The target is a BPL/LPL catalytic domain-containing protein from unclassified Candidatus Rokubacteria.

Target sequence: MGAGEGDGLEGTDVSDPGTAPGIDRLSIDLIRRRLASERLGRHIYLFGPAASSCALARQLADAGAEEGTVVLAEDVAGLHLAVLLRPDLPLRSAARFASIATLALADTLGSGGGPDAVECTMTARGTQYVILGIGAEWDPEHLAAARADRNGFTATFLDHLDRWFGRYEAEGVGALATGRRATGRPTIRELP

Starting nanobody, numbered sequentially along the chain: QVQLQESGGGLVQAGGSLKLSCTASGLSVMLLTMGWFRQIARKKREFVASINPSDGSTNYLDSVKGRFIISRDDAKNTLYLQMNSLKPEDTAVYYCAARIGFGDTGREESYKYWGQGTQVTVSS

In silico complex, binder last:
């Protein structure tokens, strides 16, 4: 019943002063209804704008949280998404996971109505886990057109991320060479 | 590794109040399902109250609903149980419990981390 159980009952809220007019409210329930992936998004945490989604995801990862854990932080006209991945691969390369993220973003943005700015970050701790962070913002003009769908963007991105990650696991780096990548280069950080 | 430390137990007269605390380390309480369980002498441990991660939604044992209030202070990383209108039947060892993420809040088997317990004794 709680927020992490996918209950989107808070979706009855009207816009507050910190929320741009015409933008939808993030709802775990609405995200899960659209989500096809069984691996990513089993546990979704939703926080307000003061939370650092990547910092909280790292805490969960260090404490043993399972792959596919997602932390969302809602902002006035945007969101920040952190995804916990636990790849079982003998070779680690931050560039490869950055490629997976940008391929998933490109597929997500290709359907239109997506954010106007995105940034991608990646934090890795040895072979234990990778935290993929996505920051997304919508221009006020596009929000006013009632085409912003942050719940849909989140679900769609997670589904594409799962697909590209699965292809990489099955086929290695060669699978990544055929995809169209989103603009922008991920920021990559290795933890000690 | 999540570690839990209870405090605030003691002796109190029936009808009185007591506030239990449980300080967590190793993880933000916002990310935990946390709960209180109690063990009355010679009985199995029973669920008392829980608070879910993130939104802080709560659940209560029917017999304490309206008298006990579970809460948390995210800045102090501390879980509380405010116990009001105490009855001799509330006498027990109270345990703080936690698990990462969401789980079945009413079953003790769902909780991975436990404190050592604090005694609450309610005299008539």
């Amino acid at each position: 019943m709680g927020a992490g159980e996918g209950d989107g009952l808070e979706g009855t809220d009207v816009s507050d002063p910190g929320t741009a007019p015409g933008i939808d409210r993030l709802s775990i329930d609405l995200i899960r209804r659209r989500l096809a992936s069984e691996r990513l998004g089993r546990h979704i945490y939703l926080f307000g704008p003061a939370a650092s989604s990547c910092a909280l995801a790292r805490q969960l990862a260090d404490a043993g949280a399972e792959e596919g854990t997602v932390v969302l932080a809602e902002d006035v006209a945007g969101l920040h998404l952190a995804v916990l991945l636990r790849p079982d691969l003998p070779l680690r390369s931050a560039a490869r996971f950055a490629s997976i993220a940008t391929l998933a973003l490109a597929d997500t943005l290709g359907s239109g109505g997506g954010p106007d700015a995105v940034e991608c970050t990646m934090t890795a701790r040895g072979t234990q886990y990778v935290i993929l962070g996505i920051g997304a913002e919508w221009d006020p003009e596009h929000l006013a057109a009632a085409r912003a769908d942050r719940n849909g963007f989140t679900a769609t991105f997670l589904d594409h991320l799962d697909r590209w990650f699965g292809r990489y696991e099955a086929e290695g780096v060669g699978a990544l060479a055929t995809g169209r990548r989103a603009t922008g280069r991920p920021t990559i950080r290795e933890l000690p | 590794q999540v570690q839990l430390q209870e405090s605030g137990g003691g002796l109190v007269q029936a009808g009185g109040s007591l506030k239990l605390s449980c300080t967590a380390s190793g993880l933000s309480v916002m990310l935990l399902t946390m709960g209180w369980f109690r063990q009355i002498a010679r009985k199995k441990r029973e669920f008392v109250a829980s608070i879910n991660p993130s939104d802080g939604s709560t659940n209560y044992l029917d017999s304490v609903k309206g008298r006990f209030i579970i809460s948390r202070d995210d800045a102090k990383n501390t879980l509380y149980l405010q116990m009001n209108s105490l009855k001799p039947e509330d006498t027990a060892v109270y345990y703080c419990a936690a698990r990462i993420g969401f789980g079945d809040t009413g079953r003790e088997e769902s909780y991975k981390y436990w404190g050592q317990g604090t005694q609450v004794t309610v005299s008539s």

All structures and binding effects described here are computed, not measured in a laboratory.

## Variant 1

Q: What does L27I/F102Q do to the starting design?

A: It is predicted to impair binding. The binder's Leu27, in CDR1, rests against target Gln59, and its Phe102, in CDR3, against target Glu5 and Tyr45. The variant has no reliable pose. Losing the aromatic ring may cost packing, but either change could be responsible. The starting design remains the current lead.

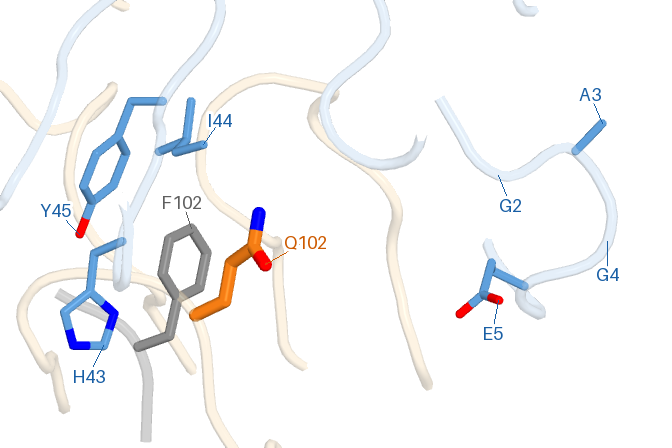
F102Q near target Glu5, His43 and Tyr45, with the old side chain gray, the new one orange and target residues blue. Only one of the repeated predictions is pictured each time, with dashes for its possible hydrogen bonds; the text goes by what most predictions agree on, which may be fewer bonds.

## Variant 2

Q: How does L27G/I100K compare?

A: It comes out behind in the prediction and is dropped. Glycine removes the side chain that meets target Gln59. Lysine puts a charge where CDR3's Ile100 grazes the largely nonpolar target residues Tyr45, Leu60 and Ala63. Either might hurt, and the placement is too uncertain to tell.

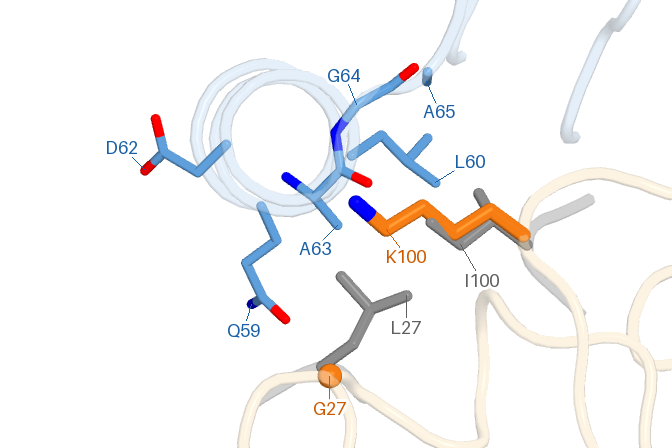
L27G/I100K overlaid on the earlier pose, near target Gln59, Leu60 and Ala63.

## Variant 3

Q: What happens with N52K, in CDR2?

A: Predicted affinity is higher, and this becomes the current lead. Neither asparagine nor lysine holds a steady target contact, but the pose shifts. The binder's Ile100 now packs against target Ala65, and Phe102 gains packing and a backbone hydrogen bond with target His43. Binder Ser28 loses its backbone hydrogen bond to target Gln59. The benefit seems indirect, perhaps from better seating of CDR3.

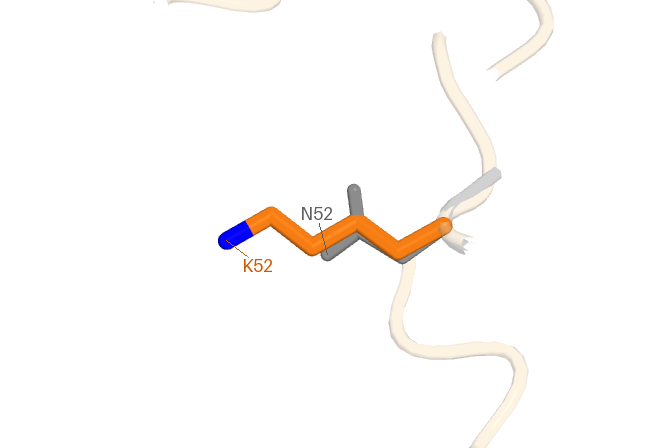
N52K, with the old binder overlaid on the new pose and no target residue close enough to draw.

## Variant 4

Q: What is the effect of G101A, in CDR3?

A: It falls far behind in the prediction and is discarded. The backbone of binder Gly101 hydrogen-bonds to Tyr45, on a target strand, whereas the alanine variant finds no dependable pose. Glycine allows close approach and unusual backbone angles, so even a methyl group may interfere.

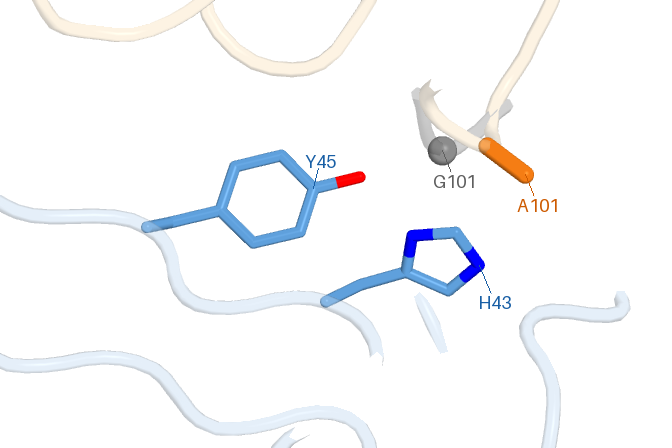
G101A overlaid on the earlier pose, near target His43 and Tyr45.

## Variant 5

Q: How does L27Y fare?

A: Predicted affinity is much lower, so leucine stays. In the current lead, binder Leu27 lies against Gln59 and Ala63 on a target helix. With tyrosine, the model cannot place the binder confidently. A long, rigid ring plausibly fits this surface less well than leucine does.

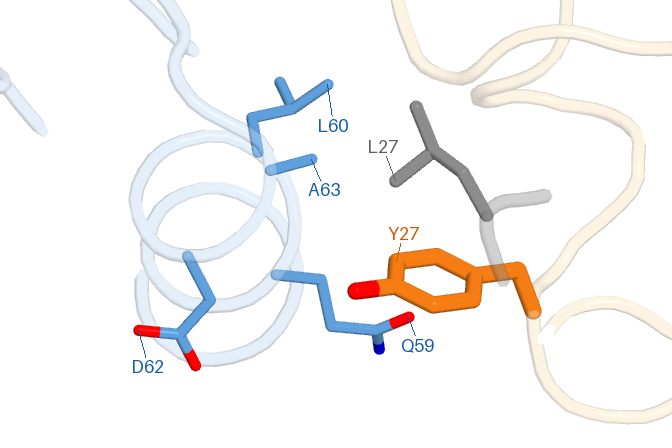
L27Y beside target Gln59, Leu60 and Ala63.

## Variant 6

Q: What follows from G101L?

A: It is predicted to impair binding severely and is set aside. No convincing pose remains to preserve the backbone hydrogen bond from binder Gly101 to target Tyr45. Together with alanine, this suggests that added hydrophobic surface cannot replace glycine's compactness or flexibility.

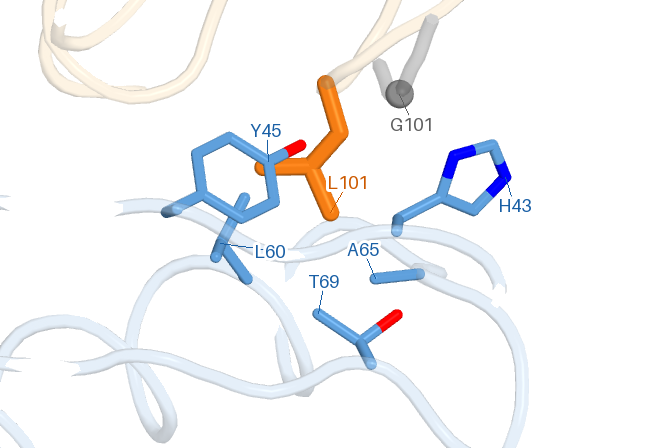
G101L overlaid on the earlier pose, near target His43, Tyr45 and Leu60.

## Variant 7

Q: Where does S28M/L31Y, in CDR1, land?

A: Far behind the current lead in the prediction, so neither change is kept. Binder Ser28 only brushes target Gln59, but Leu31 nestles among target Tyr45, Phe47, Leu56, Gln59 and Leu60, between strand and helix. The variant's pose is unreliable. Crowding by tyrosine is the likelier cause, though the pairing leaves that unproven.

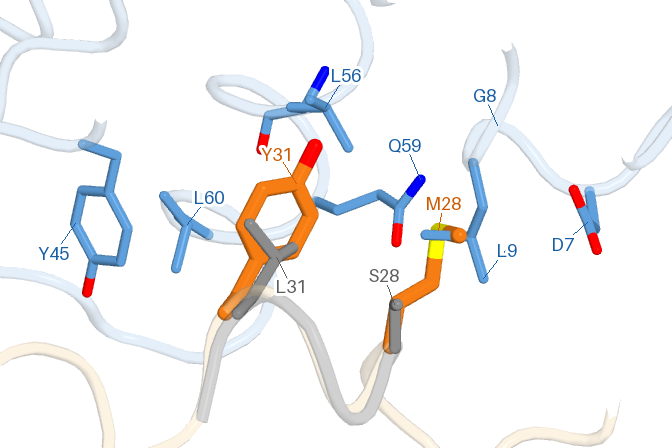
S28M/L31Y overlaid on the earlier pose, near target Tyr45, Leu56, Gln59 and Leu60.

## Variant 8

Q: What about L31H?

A: Predicted affinity drops sharply, and leucine is retained. The packing of binder Leu31 between the target's strand and helix gives way to an uncertain pose. Histidine's flat, polar ring probably suits that mostly hydrophobic patch poorly.

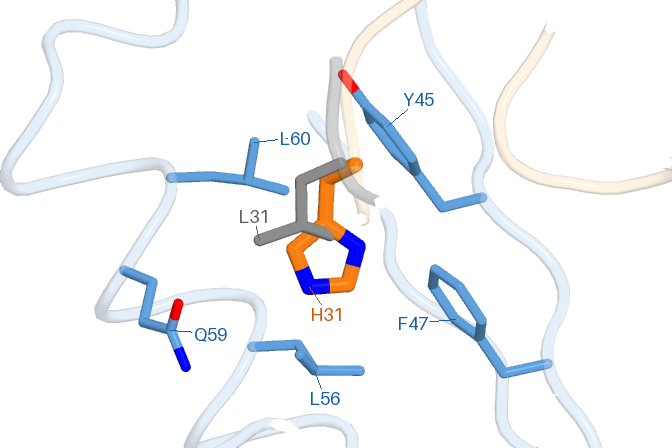
L31H overlaid on the earlier pose, among target Tyr45, Phe47, Leu56 and Leu60.

## Variant 9

Q: How does the binder respond to S54M/G101S?

A: The pair is predicted to impair binding and is dropped. Binder Ser54, in CDR2, hydrogen-bonds to the backbone of target Leu46 and rests on target Phe47. Methionine lacks serine's hydroxyl, while the other change adds a side chain where Gly101 bonds to target Tyr45. With no trustworthy pose, their effects cannot be separated.

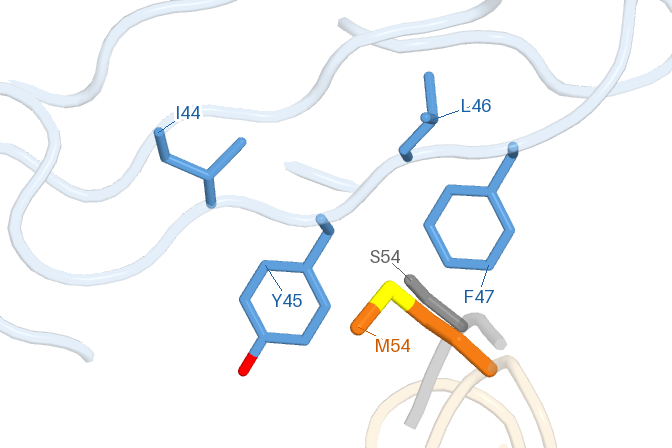
S54M beside target Tyr45, Leu46 and Phe47.

## Variant 10

Q: What does L31Y/S54N do?

A: It comes out far behind in the prediction, leaving the current lead in place. Tyrosine enlarges the binder residue nestled by target Leu56 and Leu60, and asparagine replaces the serine bonded to target Leu46. An amide can hydrogen-bond too, but with different reach. No credible pose emerges, and either change could explain it.

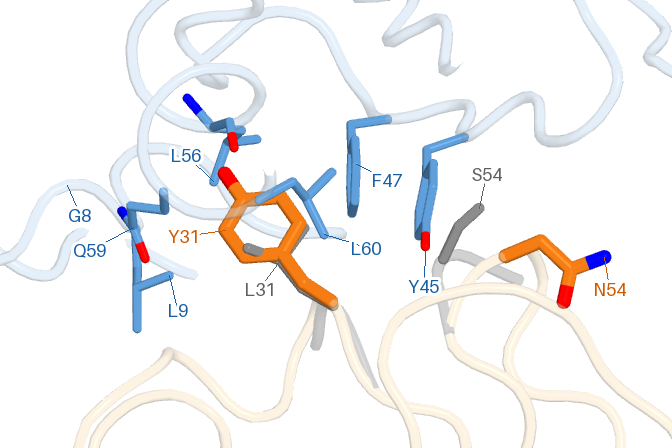
L31Y/S54N overlaid on the earlier pose, near target Tyr45, Phe47, Leu56 and Leu60.

## Variant 11

Q: What is the result of R99T, in CDR3?

A: It is predicted to improve binding and joins N52K in the current lead. Neither arginine nor threonine touches the target consistently, and binder Phe102 loses its backbone hydrogen bond to target His43. The contacts do not explain the gain.

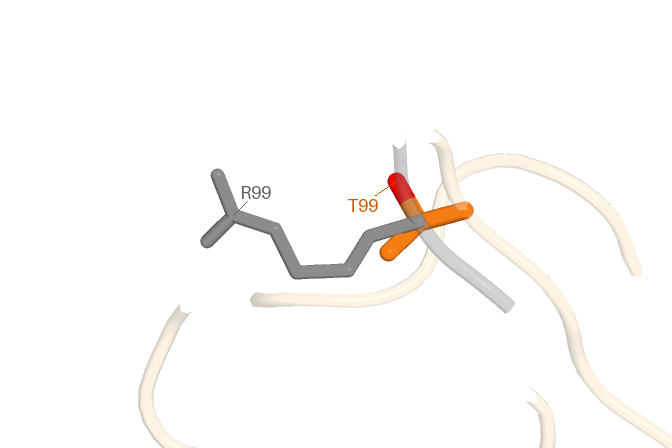
R99T, with no target residue close enough to draw.

## Variant 12

Q: How does L31T compare with the current lead?

A: Its predicted affinity is far lower, and it is rejected. Binder Leu31 reaches target Tyr45, Phe47, Leu56, Gln59 and Leu60, while the threonine variant has no settled pose. With histidine and threonine both unfavorable, the site appears to need leucine's nonpolar character and shape.

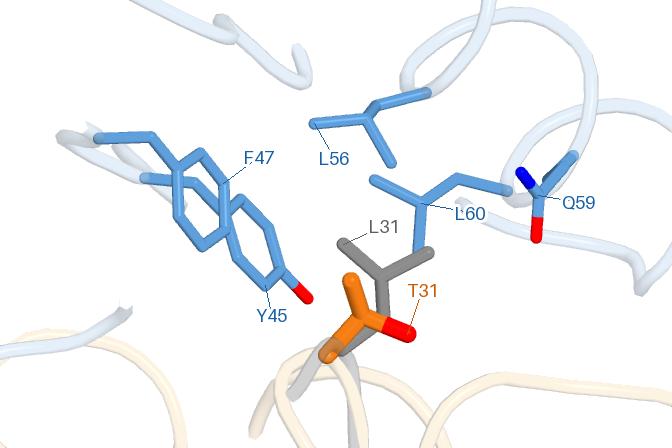
L31T overlaid on the earlier pose, among target Tyr45, Phe47, Leu56 and Leu60.

## Variant 13

Q: What happens with S54D?

A: It is predicted to impair binding greatly, so serine stays. Binder Ser54 hydrogen-bonds to the backbone of target Leu46, but the aspartate variant cannot be placed reliably. Aspartate is larger, charged and normally unable to donate a hydrogen bond. A small hydroxyl may fit best here, consistent with the paired methionine and asparagine variants.

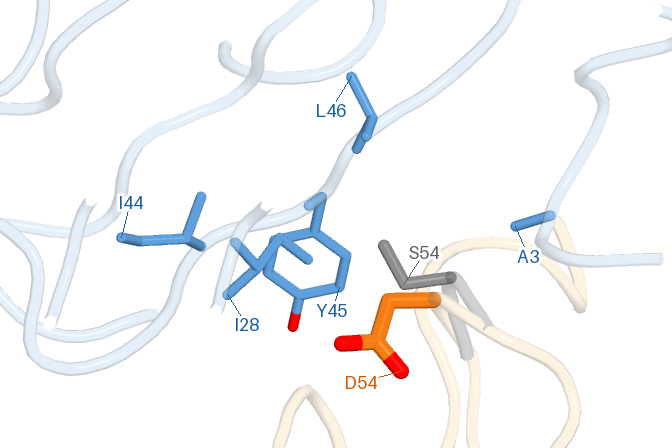
S54D overlaid on the earlier pose, near target Ile44, Tyr45 and Leu46.

## Variant 14

Q: How does F102W fare?

A: It comes out behind in the prediction, and phenylalanine is kept. Like binder Phe102, tryptophan packs against target His43 and Tyr45, and it adds a hydrogen bond to His43. The pose shifts, however, so accommodating the larger ring may cost more than that bond returns.

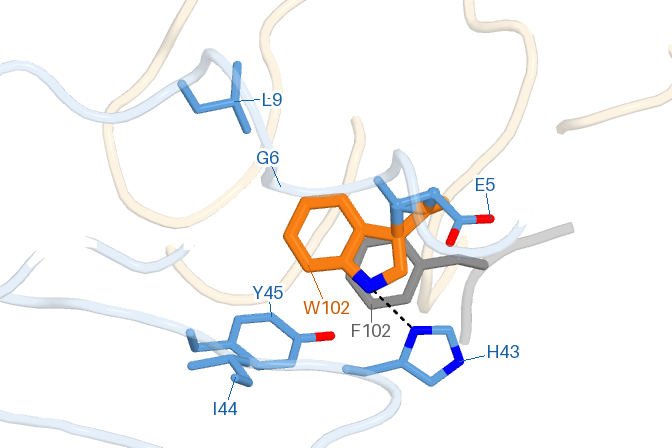
F102W beside target His43, Ile44 and Tyr45.

## Variant 15

Q: What does M30I/T105V bring?

A: Predicted affinity is higher, and both changes enter the current lead. In CDR1, Ile30 leans on target Phe47 just as Met30 does. In CDR3, neither Thr105 nor Val105 makes a lasting target contact. The less flexible isoleucine might help, but the contacts are unchanged and neither change can be credited alone.

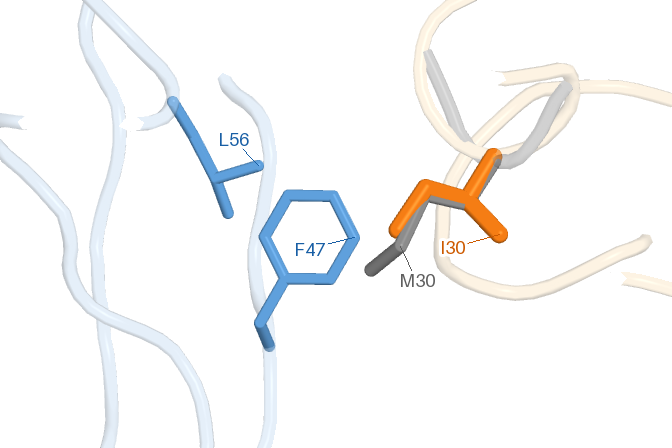
M30I near target Phe47 and Leu56.

## Variant 16

Q: What is the effect of S28R?

A: It comes out ahead in the prediction and is carried forward. Binder Ser28 grazes target Gln59, while arginine lightly touches both Gln59 and Leu56, and the pose shifts. Its longer reach may help seat CDR1 against the helix, though such faint contacts are thin evidence.

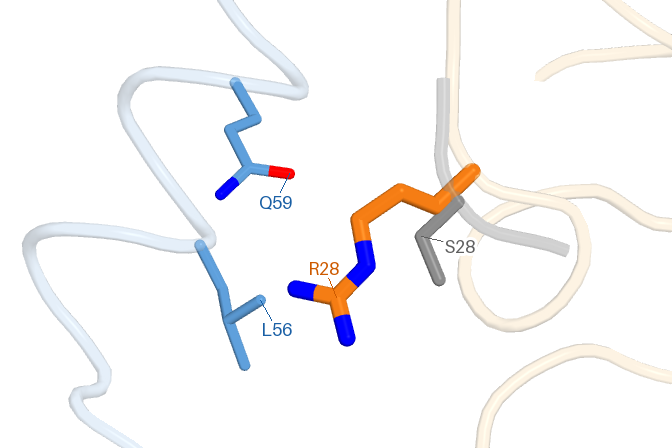
S28R near target Leu56 and Gln59.

## Variant 17

Q: How does R28N compare?

A: Predicted affinity is lower, so arginine remains. Asparagine still brushes target Gln59 but no longer reaches Leu56. Binder Leu27 also loses packing against target Leu60, and Phe102 loses its backbone hydrogen bond to target His43, which the current lead has regained. Position 28 may therefore influence how the wider interface sits.

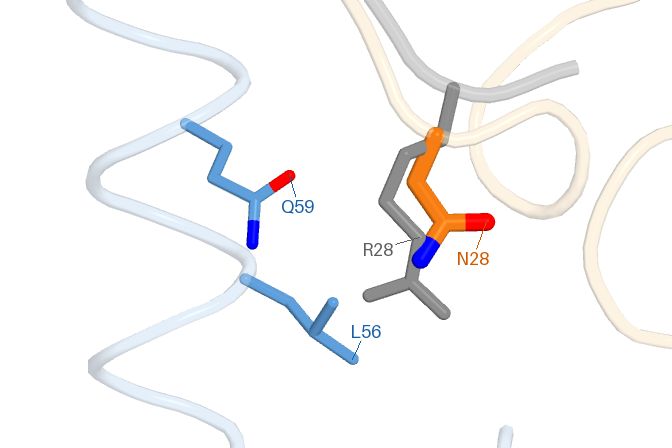
R28N near target Leu56 and Gln59.

## What this target wants

The best design is variant 16, carrying S28R/M30I/N52K/R99T/T105V. It comes out far ahead of the start in the prediction, with moderate confidence in its modelled interface.

Final sequence: QVQLQESGGGLVQAGGSLKLSCTASGLRVILLTMGWFRQIARKKREFVASIKPSDGSTNYLDSVKGRFIISRDDAKNTLYLQMNSLKPEDTAVYYCAATIGFGDVGREESYKYWGQGTQVTVSS

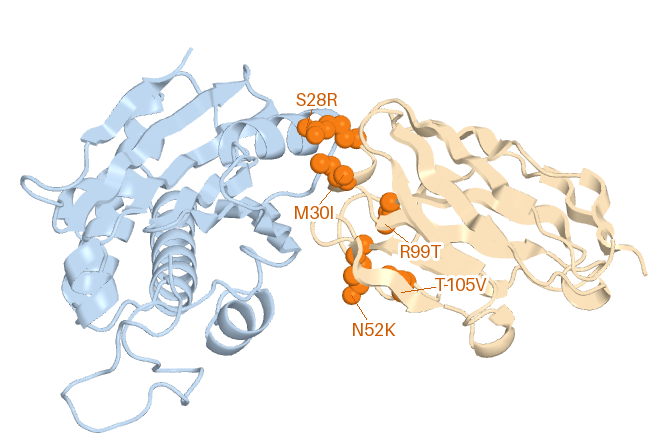
The final complex, with the target pale blue, the binder pale orange and side chains that differ from the start as orange spheres.

The predictions favor aliphatic side chains against the target's helix. Binder Leu31 sits among target Phe47, Leu56, Gln59 and Leu60, Leu27 covers Gln59, Leu60 and Ala63, and Ile100 meets Ala63 and the loop residue Ala65.

Along the target's strand, they favor small residues that hydrogen-bond, flanked by rings. Binder Ser54 bonds to the backbone of target Leu46, and the backbone of Gly101 bonds to target Tyr45, against which binder Pro53 also rests. Phe102 lies along target His43, Ile44 and Tyr45, its backbone bonded to His43.

The predictions argue against any side chain at binder position 101, polar replacements at 31, tyrosine at 27, aspartate at 54 and tryptophan at 102. They favor leaving this core intact and varying its surroundings, where Arg28, Lys52, Thr99 and the Ile30/Val105 pair each raise predicted affinity.